# Binder design review: nitrile hydratase regulator 2 from Mycobacteriales

Target sequence: MTTQRNEELAFAVLADQVRRQILDTLATHGECNAGFISDQISTVGRTTVSTHLKALRLSGVIVERRQGRHRLFSIDPSGPANDALQFLRDVLGRALEAGSNASELPTTATEDSDAASVRRRA

Starting minibinder: SPAAEMKEIFAEAMQRNGMNRAAAELLADELGAFMAENGMESGDRTLETIREMKREAPPGSRKHRFAKFFIKSLEEALAEWRRRQAQ

Predicted complex (target, then binder):
């Protein structure tokens, strides 16, 4: 692994955190303007936040509504893109937990969920 | 980087399977970041996890449909990525 690739990995993780922070902000505060969202995310500049907002809007995860000179953003709770994103995040979270428990025997056919929970006590 | 290449391949697979470009790129970024942090073999674990979640989901449910879509797209992406590594 080269130092350059490790730095690129760190920037990728930070960019993912920016999108998460935008979505968390909107989930917590509801409809927000870009200025408020940028104020919540002090680790990056306004242009970076604006880029992520555009990507989230074009994907269908968030919607934009105009109110006078302000642009307001909110999560589209019934949007199929938002549902797909949430599903993928659930998958990745579960895959991460499975990787932590990878020393366990794979169970392709036989586990009842109740029996599995007893074995997973940690 | 392997993760960046996988992001592109996965985004292309999802678009072929009907997802709009902006959504596909957003979702591919999520997987790419995960694989970059957890190693490229985590793609196989991800696929296995989706298969488990599909079996748990009621047939016809939205979750079952997403699982089918992501299984198809990720299988295609992993196969293409491996094909490129073999060259």
């Amino acid at each position: 692994m080269t130092t350059q690739r490790n730095e690129e990995l760190a920037f990728a993780v930070l960019a993912d955190q920016v999108r998460r922070q935008i979505l968390d902000t909107l989930a917590t505060h509801g409809e927000c303007n870009a200025g408020f969202i940028s104020d919540q995310i002090s680790t990056v500049g306004r242009t970076t936040v604006s880029t992520h907002l555009k990507a989230l809007r074009l994907s269908g995860v968030i919607v934009e509504r105009r109110q006078g000179r302000h642009r307001l953003f909110s999560i589209d709770p019934s949007g199929p893109a938002n549902d797909a994103l949430q599903f993928l995040r659930d998958v990745l979270g579960r895959a991460l937990e499975a990787g932590s428990n990878a020393s366990e025997l794979p169970t392709t056919a036989t586990e009842d969920s109740d029996a599995a929970s007893v074995r997973r006590r940690a | 980087s392997p993760a960046a290449e996988m992001k592109e391949i996965f985004a292309e697979a999802m678009q072929r399977n009907g997802m709009n470009r902006a959504a596909a790129e957003l979702l591919a970024d999520e997987l790419g970041a995960f694989m970059a942090e957890n190693g490229m073999e985590s793609g196989d674990r991800t696929l296995e996890t989706i298969r488990e979640m599909k079996r748990e989901a009621p047939p016809g449910s939205r979750k079952h449909r997403f699982a089918k879509f992501f299984i198809k797209s990720l299988e295609e992406a992993l196969a293409e990525w491996r094909r490129r590594q073999a060259q």

All structures and effects on binding described here were computed by a prediction model, not measured in a laboratory.

## Trial 1: A23H, A36V and A67V

The starting design was the first template. Its A23 rested against target S59, A36 grazed target L9, and A67 met target F87. The replacements made for a worse predicted binder and were dropped.

H23 hydrogen-bonded to the target's S59 backbone and reached its A81, V67 stayed on target F87, and V36 had no steady partner. Binder A22 lost target L58, and binder E52 lost its salt bridge to target R94. The added bulk may have disturbed the fit.

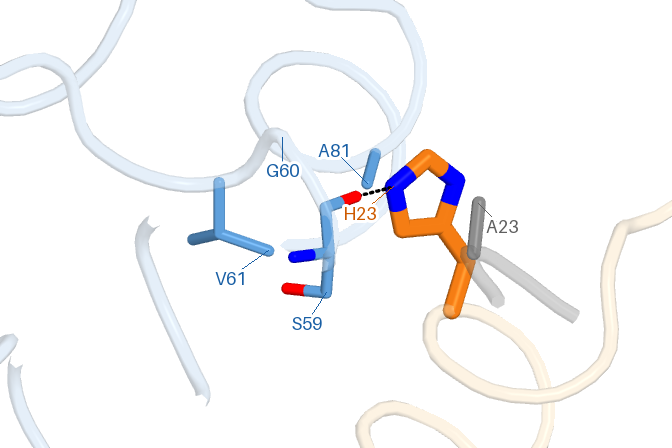
A23H beside target S59, G60, V61 and A81, with the old side chain gray, the new one orange and target residues blue. These views use one predicted model apiece and draw its polar contacts as dashes; the text counts only contacts that most of the models share.

## Trial 2: S1D, E30Q and A36P

Binder E30 touched target L85 and paired with target R89, while S1 and A36 brushed target R5 and L9, respectively. The variant's predicted grip loosened, so the template stood.

Q30 kept only target L85, D1 and P36 made no lasting contact, and the binder shifted. Removing the charge opposite an arginine and placing proline in a helix were both plausible causes.

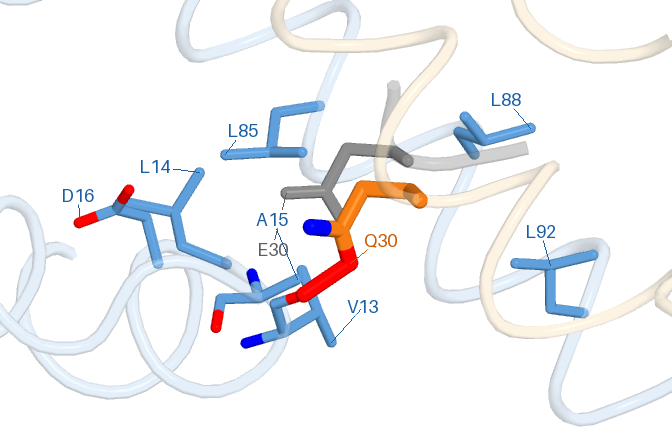
E30Q among target residues including D16, L85 and L88.

## Trial 3: F34L and A36F

Binder F34 lay across target L92, A95 and L96, and A36 skimmed target L9. The predicted result was impaired binding, and neither replacement was kept.

L34 reached only target L92, and F36 found no steady partner. Leucine probably covered too little of this hydrophobic patch.

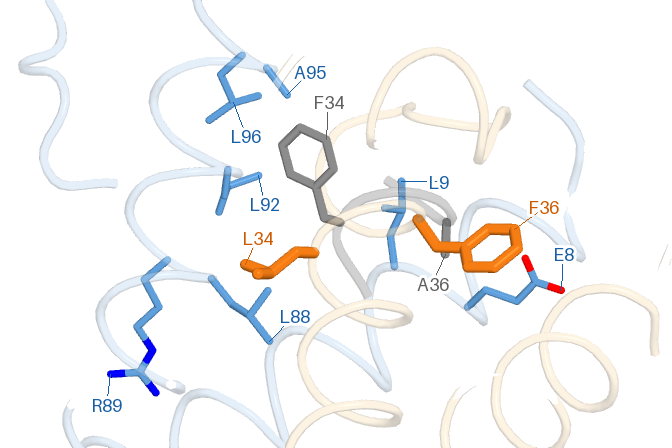
F34L and A36F with target residues including L9, L92, A95 and L96.

## Trial 4: T49Y, M53Y and F66Y

Binder T49 touched target V91, R94 and A95; M53 touched target F87, V91 and R94; and F66 covered target D83, A84 and F87. Built into the template, the tyrosines greatly loosened predicted binding and were discarded.

Y49 traded target V91 for A98, Y53 held only target F87, and Y66 kept the old partners. The binder shifted, suggesting that large, polar-tipped rings fitted poorly along this target helix.

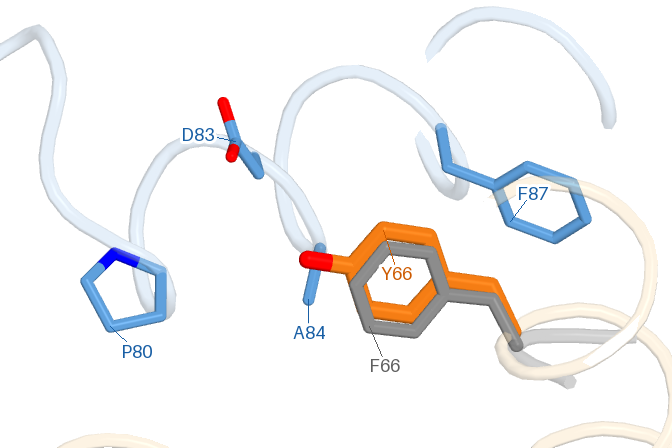
F66Y by target P80, D83, A84 and F87, with the old binder overlaid on the new pose.

## Trial 5: T46V and K63R

Binder T46 sat against target L92, and K63 against target F87. The pair made for an essentially unchanged binder in the prediction, and the template stayed as it was.

Both contacts survived, and R63 added a salt bridge to target D90. The contacts did not explain why this brought no net gain.

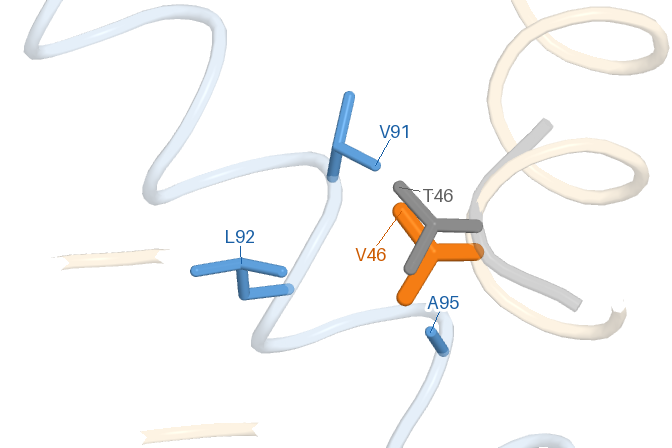
T46V near target V91, L92 and A95.

## Trial 6: A33T and E37R

Neither A33 nor E37, in the binder's second helix, had a steady target contact. The modelled grip tightened, and this variant became the template.

T33 settled against target A12 and V13, and R37 also reached V13. The threonine methyl group and arginine's aliphatic stem probably extended the interface over this small nonpolar patch.

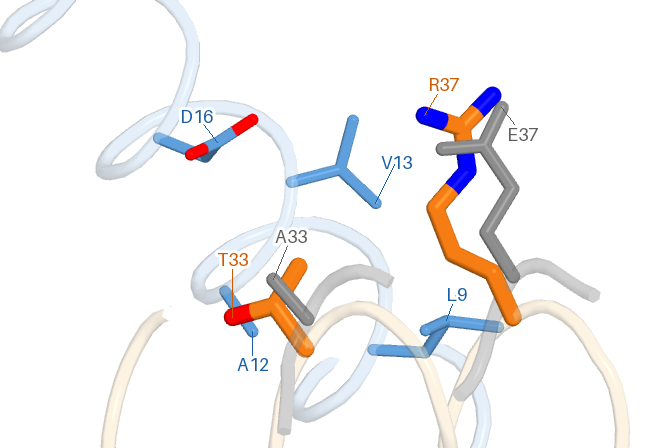
A33T and E37R with target L9, A12, V13 and D16.

## Trial 7: S1L, E30D and I50T

In the new template, S1 hydrogen-bonded to target E8, and I50 touched target F87 and V91. Binder E30 met target L85 and formed salt bridges with target R19, R20 and R89. Predicted binding was impaired, and the replacements were set aside.

D30 retained only target R89, T50 only target F87, and L1 nothing steady. Aspartate may have been too short to span the arginines, and threonine too small and polar to stand in for isoleucine.

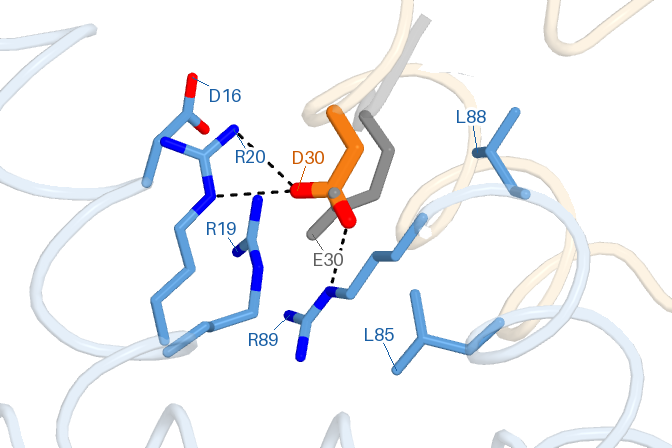
E30D among target residues including D16, R19, R20 and R89.

## Trial 8: K63R and F66L

In the binder's fourth helix, K63 leaned on target F87, and F66 on target D83, A84 and F87. Introduced into the template, the replacements tightened predicted binding and were carried forward.

R63 again paired with target D90, L66 kept the ring's partners, and binder F70 gained target L88. Since K63R had brought no gain alongside T46V, the smaller residue at 66 seemed the likelier contributor, though it was not tested alone.

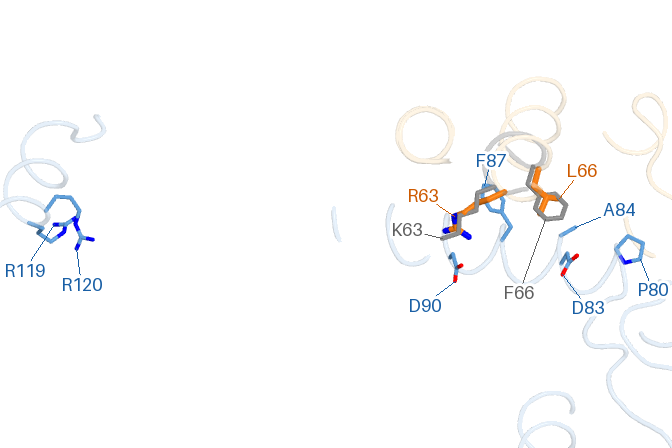
F66L and K63R with target residues including D83, A84, F87 and D90.

## Trial 9: L26Q and E56Q

Binder L26 nestled against target R19 and L56, and E56 formed a salt bridge with target R94. The glutamines made for a worse predicted binder and were not retained.

Both made only glancing contacts. Salt bridges from binder E30 to target R19 and from binder E52 to target R94 also disappeared. Lost hydrophobic packing and weaker charge pairing could each have contributed.

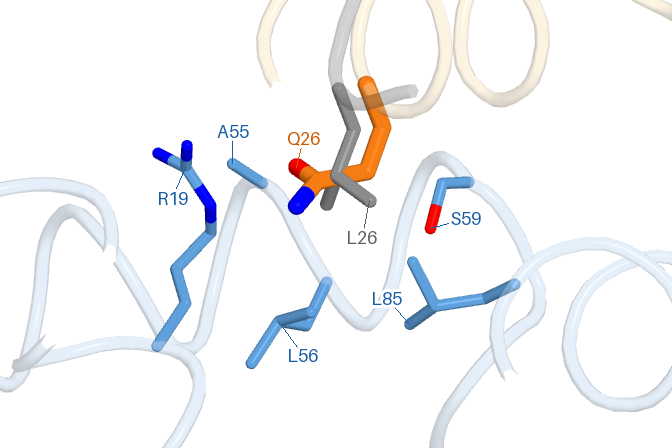
L26Q beside target R19, A55, L56, S59 and L85.

## Trial 10: T33S and S42A

Binder T33 touched target A12 and V13, whereas S42 had no stable target partner. The computed grip loosened, leaving the template unchanged.

Neither new residue held a steady contact. Serine lacks threonine's methyl group, which probably supplied the packing, although an effect of S42A within the binder could not be excluded.

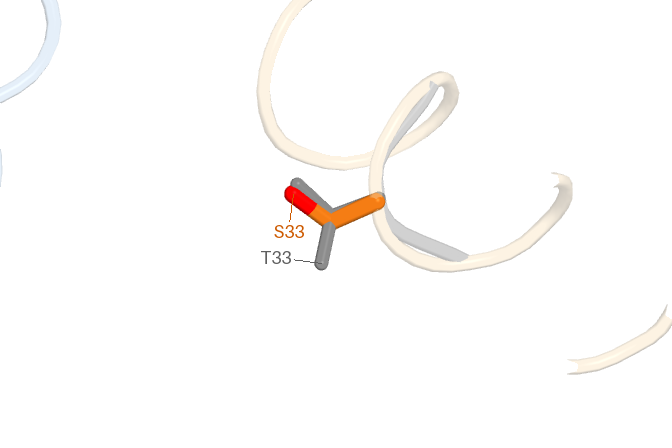
T33S, with the old binder overlaid on the new pose and no target residue near enough to draw.

## Trial 11: F34M, R45H and L66F

Binder F34 spanned target L92, A95 and L96; R45 met target G99; and L66 touched target D83, A84 and F87. A large impairment of binding was predicted, and the template was retained.

M34 held only target L92, and binder T33 and R37 lost target V13. H45 hydrogen-bonded to the target's A95 backbone, and F66 added target P80. These gains apparently could not offset thinner hydrophobic coverage or the return of a ring at 66.

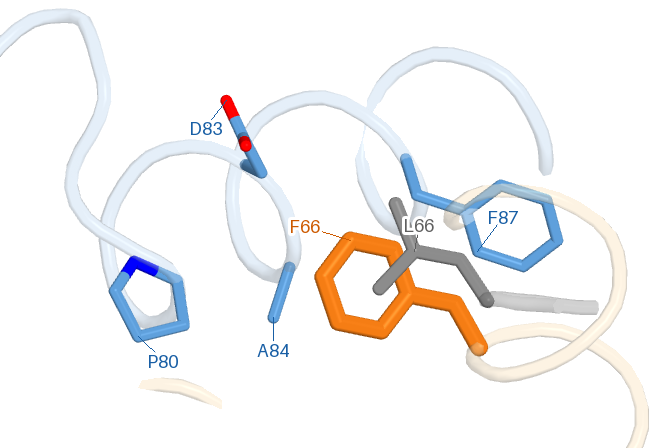
L66F with target P80, D83, A84 and F87.

## Trial 12: M14Q, R21K and L66N

Binder M14 and R21 had no steady target contacts, while L66 lay against target D83, A84 and F87. Together the replacements tightened modelled binding, and all entered the template.

N66 hydrogen-bonded to target D83 while still touching target F87. A small amide plausibly suited the neighboring carboxylate better than leucine did. Q14 and K21 stayed off the interface, though indirect effects remained possible.

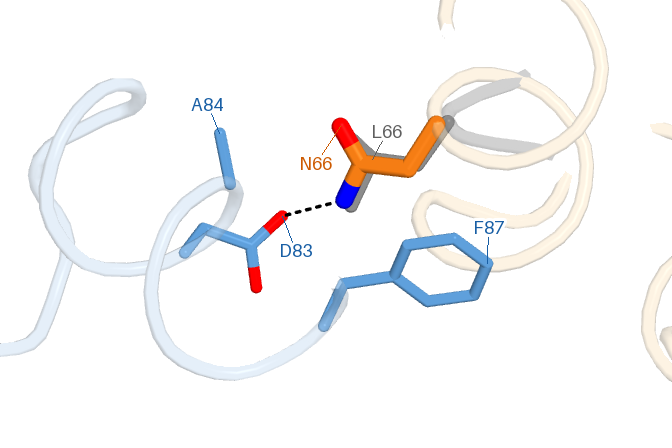
L66N with target D83, A84 and F87.

## Trial 13: A36V, E56T and N66H

Binder A36 grazed target L9, E56 paired with target R94, and N66 engaged target D83 and F87. The replacements made for a far worse predicted binder and were dropped.

V36 touched target E8 and L9, and H66 met target D83, A84 and F87 without the hydrogen bond. T56 lost target R94, as did binder E52. The missing polar interactions probably outweighed the added packing.

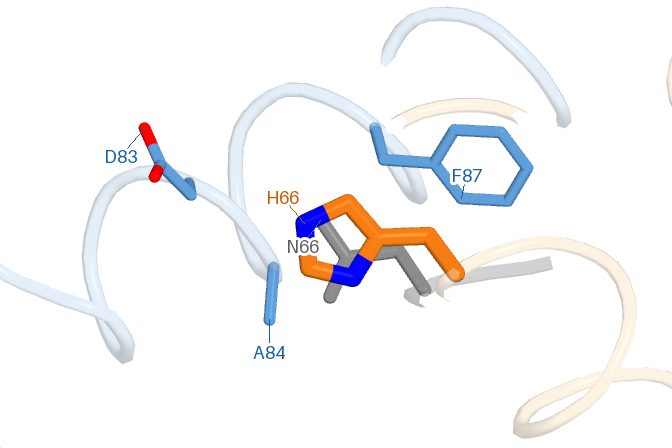
N66H beside target D83, A84 and F87.

## Trial 14: L26I, L27D and N38I

Binder L26 contacted target R19, L56 and L85; L27 sat among target A84, L85 and L88; and N38 brushed target L96. The predicted grip loosened sharply, and the template stood.

None of the new residues made a steady contact, and the binder shifted, losing contacts with target L58 and S59. A charge at 27, facing a hydrophobic patch, was the likeliest cause, although isoleucine's branching at 26 may also have mattered.

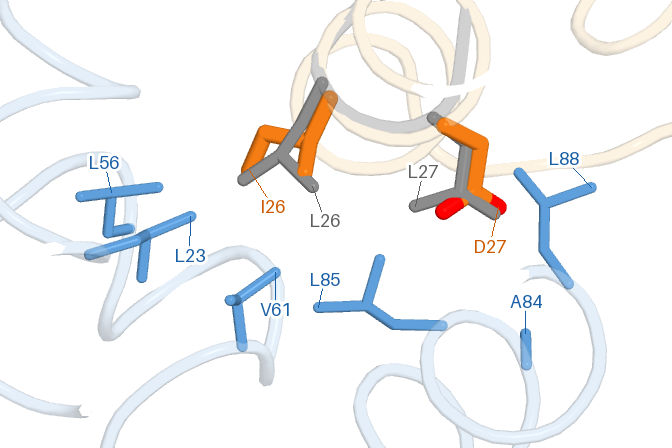
L26I and L27D near target L56, A84, L85 and L88, with the old binder overlaid on the new pose.

## Trial 15: N20D, E30V and E52Q

Binder N20 hydrogen-bonded to the target's S59 backbone, E30 bridged target R19, R20 and R89, and E52 paired with target R94. Severe impairment followed in the prediction, so nothing was kept.

D20 merely grazed target L58, Q52 had no steady partner, and V30 met target V13, L14 and L88. The new nonpolar contacts seemed a poor substitute for the hydrogen bond and salt bridges.

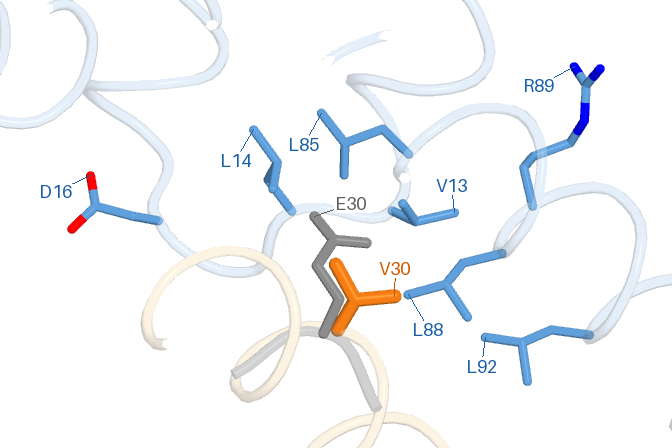
E30V among target residues including V13, L14, L88 and R89.

## Trial 16: R37A and R45Y

Binder R37 touched target V13, and R45 touched target G99. Placed in the template, the replacements tightened predicted binding and were adopted.

A37 only skimmed target L9, and Y45 target A95, so the contacts did not explain the gain. Reduced positive charge near an arginine-rich target was one possibility.

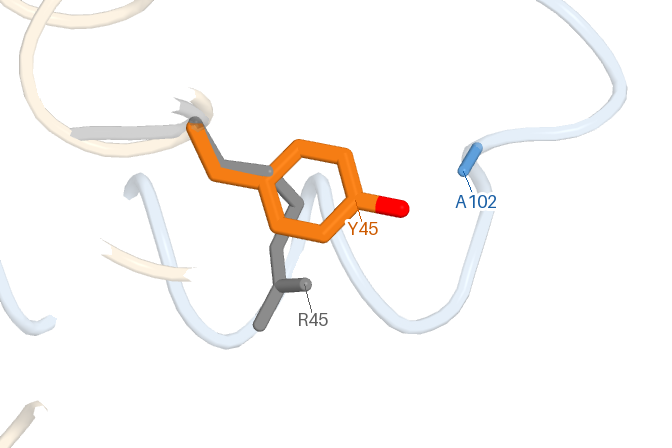
R45Y near target A102, with the old binder overlaid on the new pose.

## Trial 17: M19A, T49W and F70V

Binder M19 brushed target A84; T49 met target V91, R94 and A95; and F70 covered target A84, F87 and L88. The replacements made for a far worse predicted binder and were rejected.

The variant could not be placed reliably on the target, leaving its contacts unknown. Crowding at 49 and a cavity at 70 were possible causes.

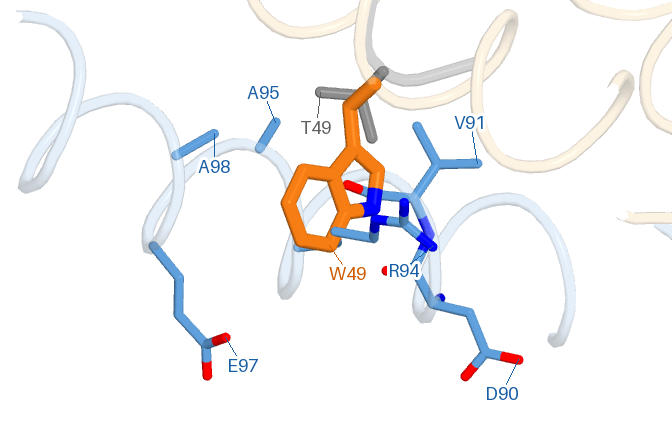
T49W near target V91, R94, A95 and A98, with the variant overlaid on the earlier design's pose.

## The final design and what the predictions favored

The best design came from trial 16: SPAAEMKEIFAEAQQRNGMNKAAAELLADELGTFMAANGMESGDYTLETIREMKREAPPGSRRHRNAKFFIKSLEEALAEWRRRQAQ

It differed from the start by M14Q, R21K, A33T, E37A, R45Y, K63R and F66N. It was predicted to bind far better, with a confidently modelled interface.

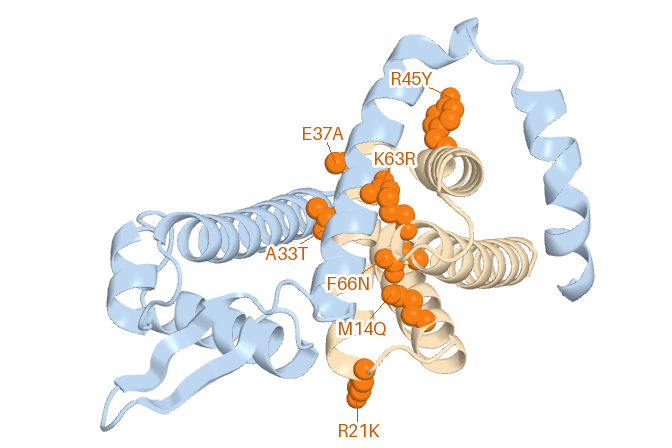
The final complex, with the target pale blue, the binder pale orange and side chains that differ from the start as orange spheres.

Because replacements always came in groups, the preferences at single positions remained inferences. On the binder's second helix, the predictions favored leucines at 26 and 27 against target L56, A84, L85 and L88, and phenylalanine at 34 over target L92, A95 and L96. Between them, they favored glutamate at 30, long enough to reach target R19, R20 and R89, and threonine at 33 against target A12 and V13.

On the third and fourth helices, they favored hydrophobic I50, M53 and F70 around target F87, bordered by polar partners: glutamates at 52 and 56 for target R94, and asparagine at 66 for target D83. Arginine at 63 paired with target D90, though its own benefit was uncertain.

Variants fared worse in the predictions when they shortened or neutralized binder E30, put polar residues at 26, 27 or 50, removed the rings at 34 or 70, or introduced rings at 49 or 66. Overall, the predictions favored adding contacts only where the hydrophobic center and the salt bridges from binder E30, E52 and E56 stayed intact.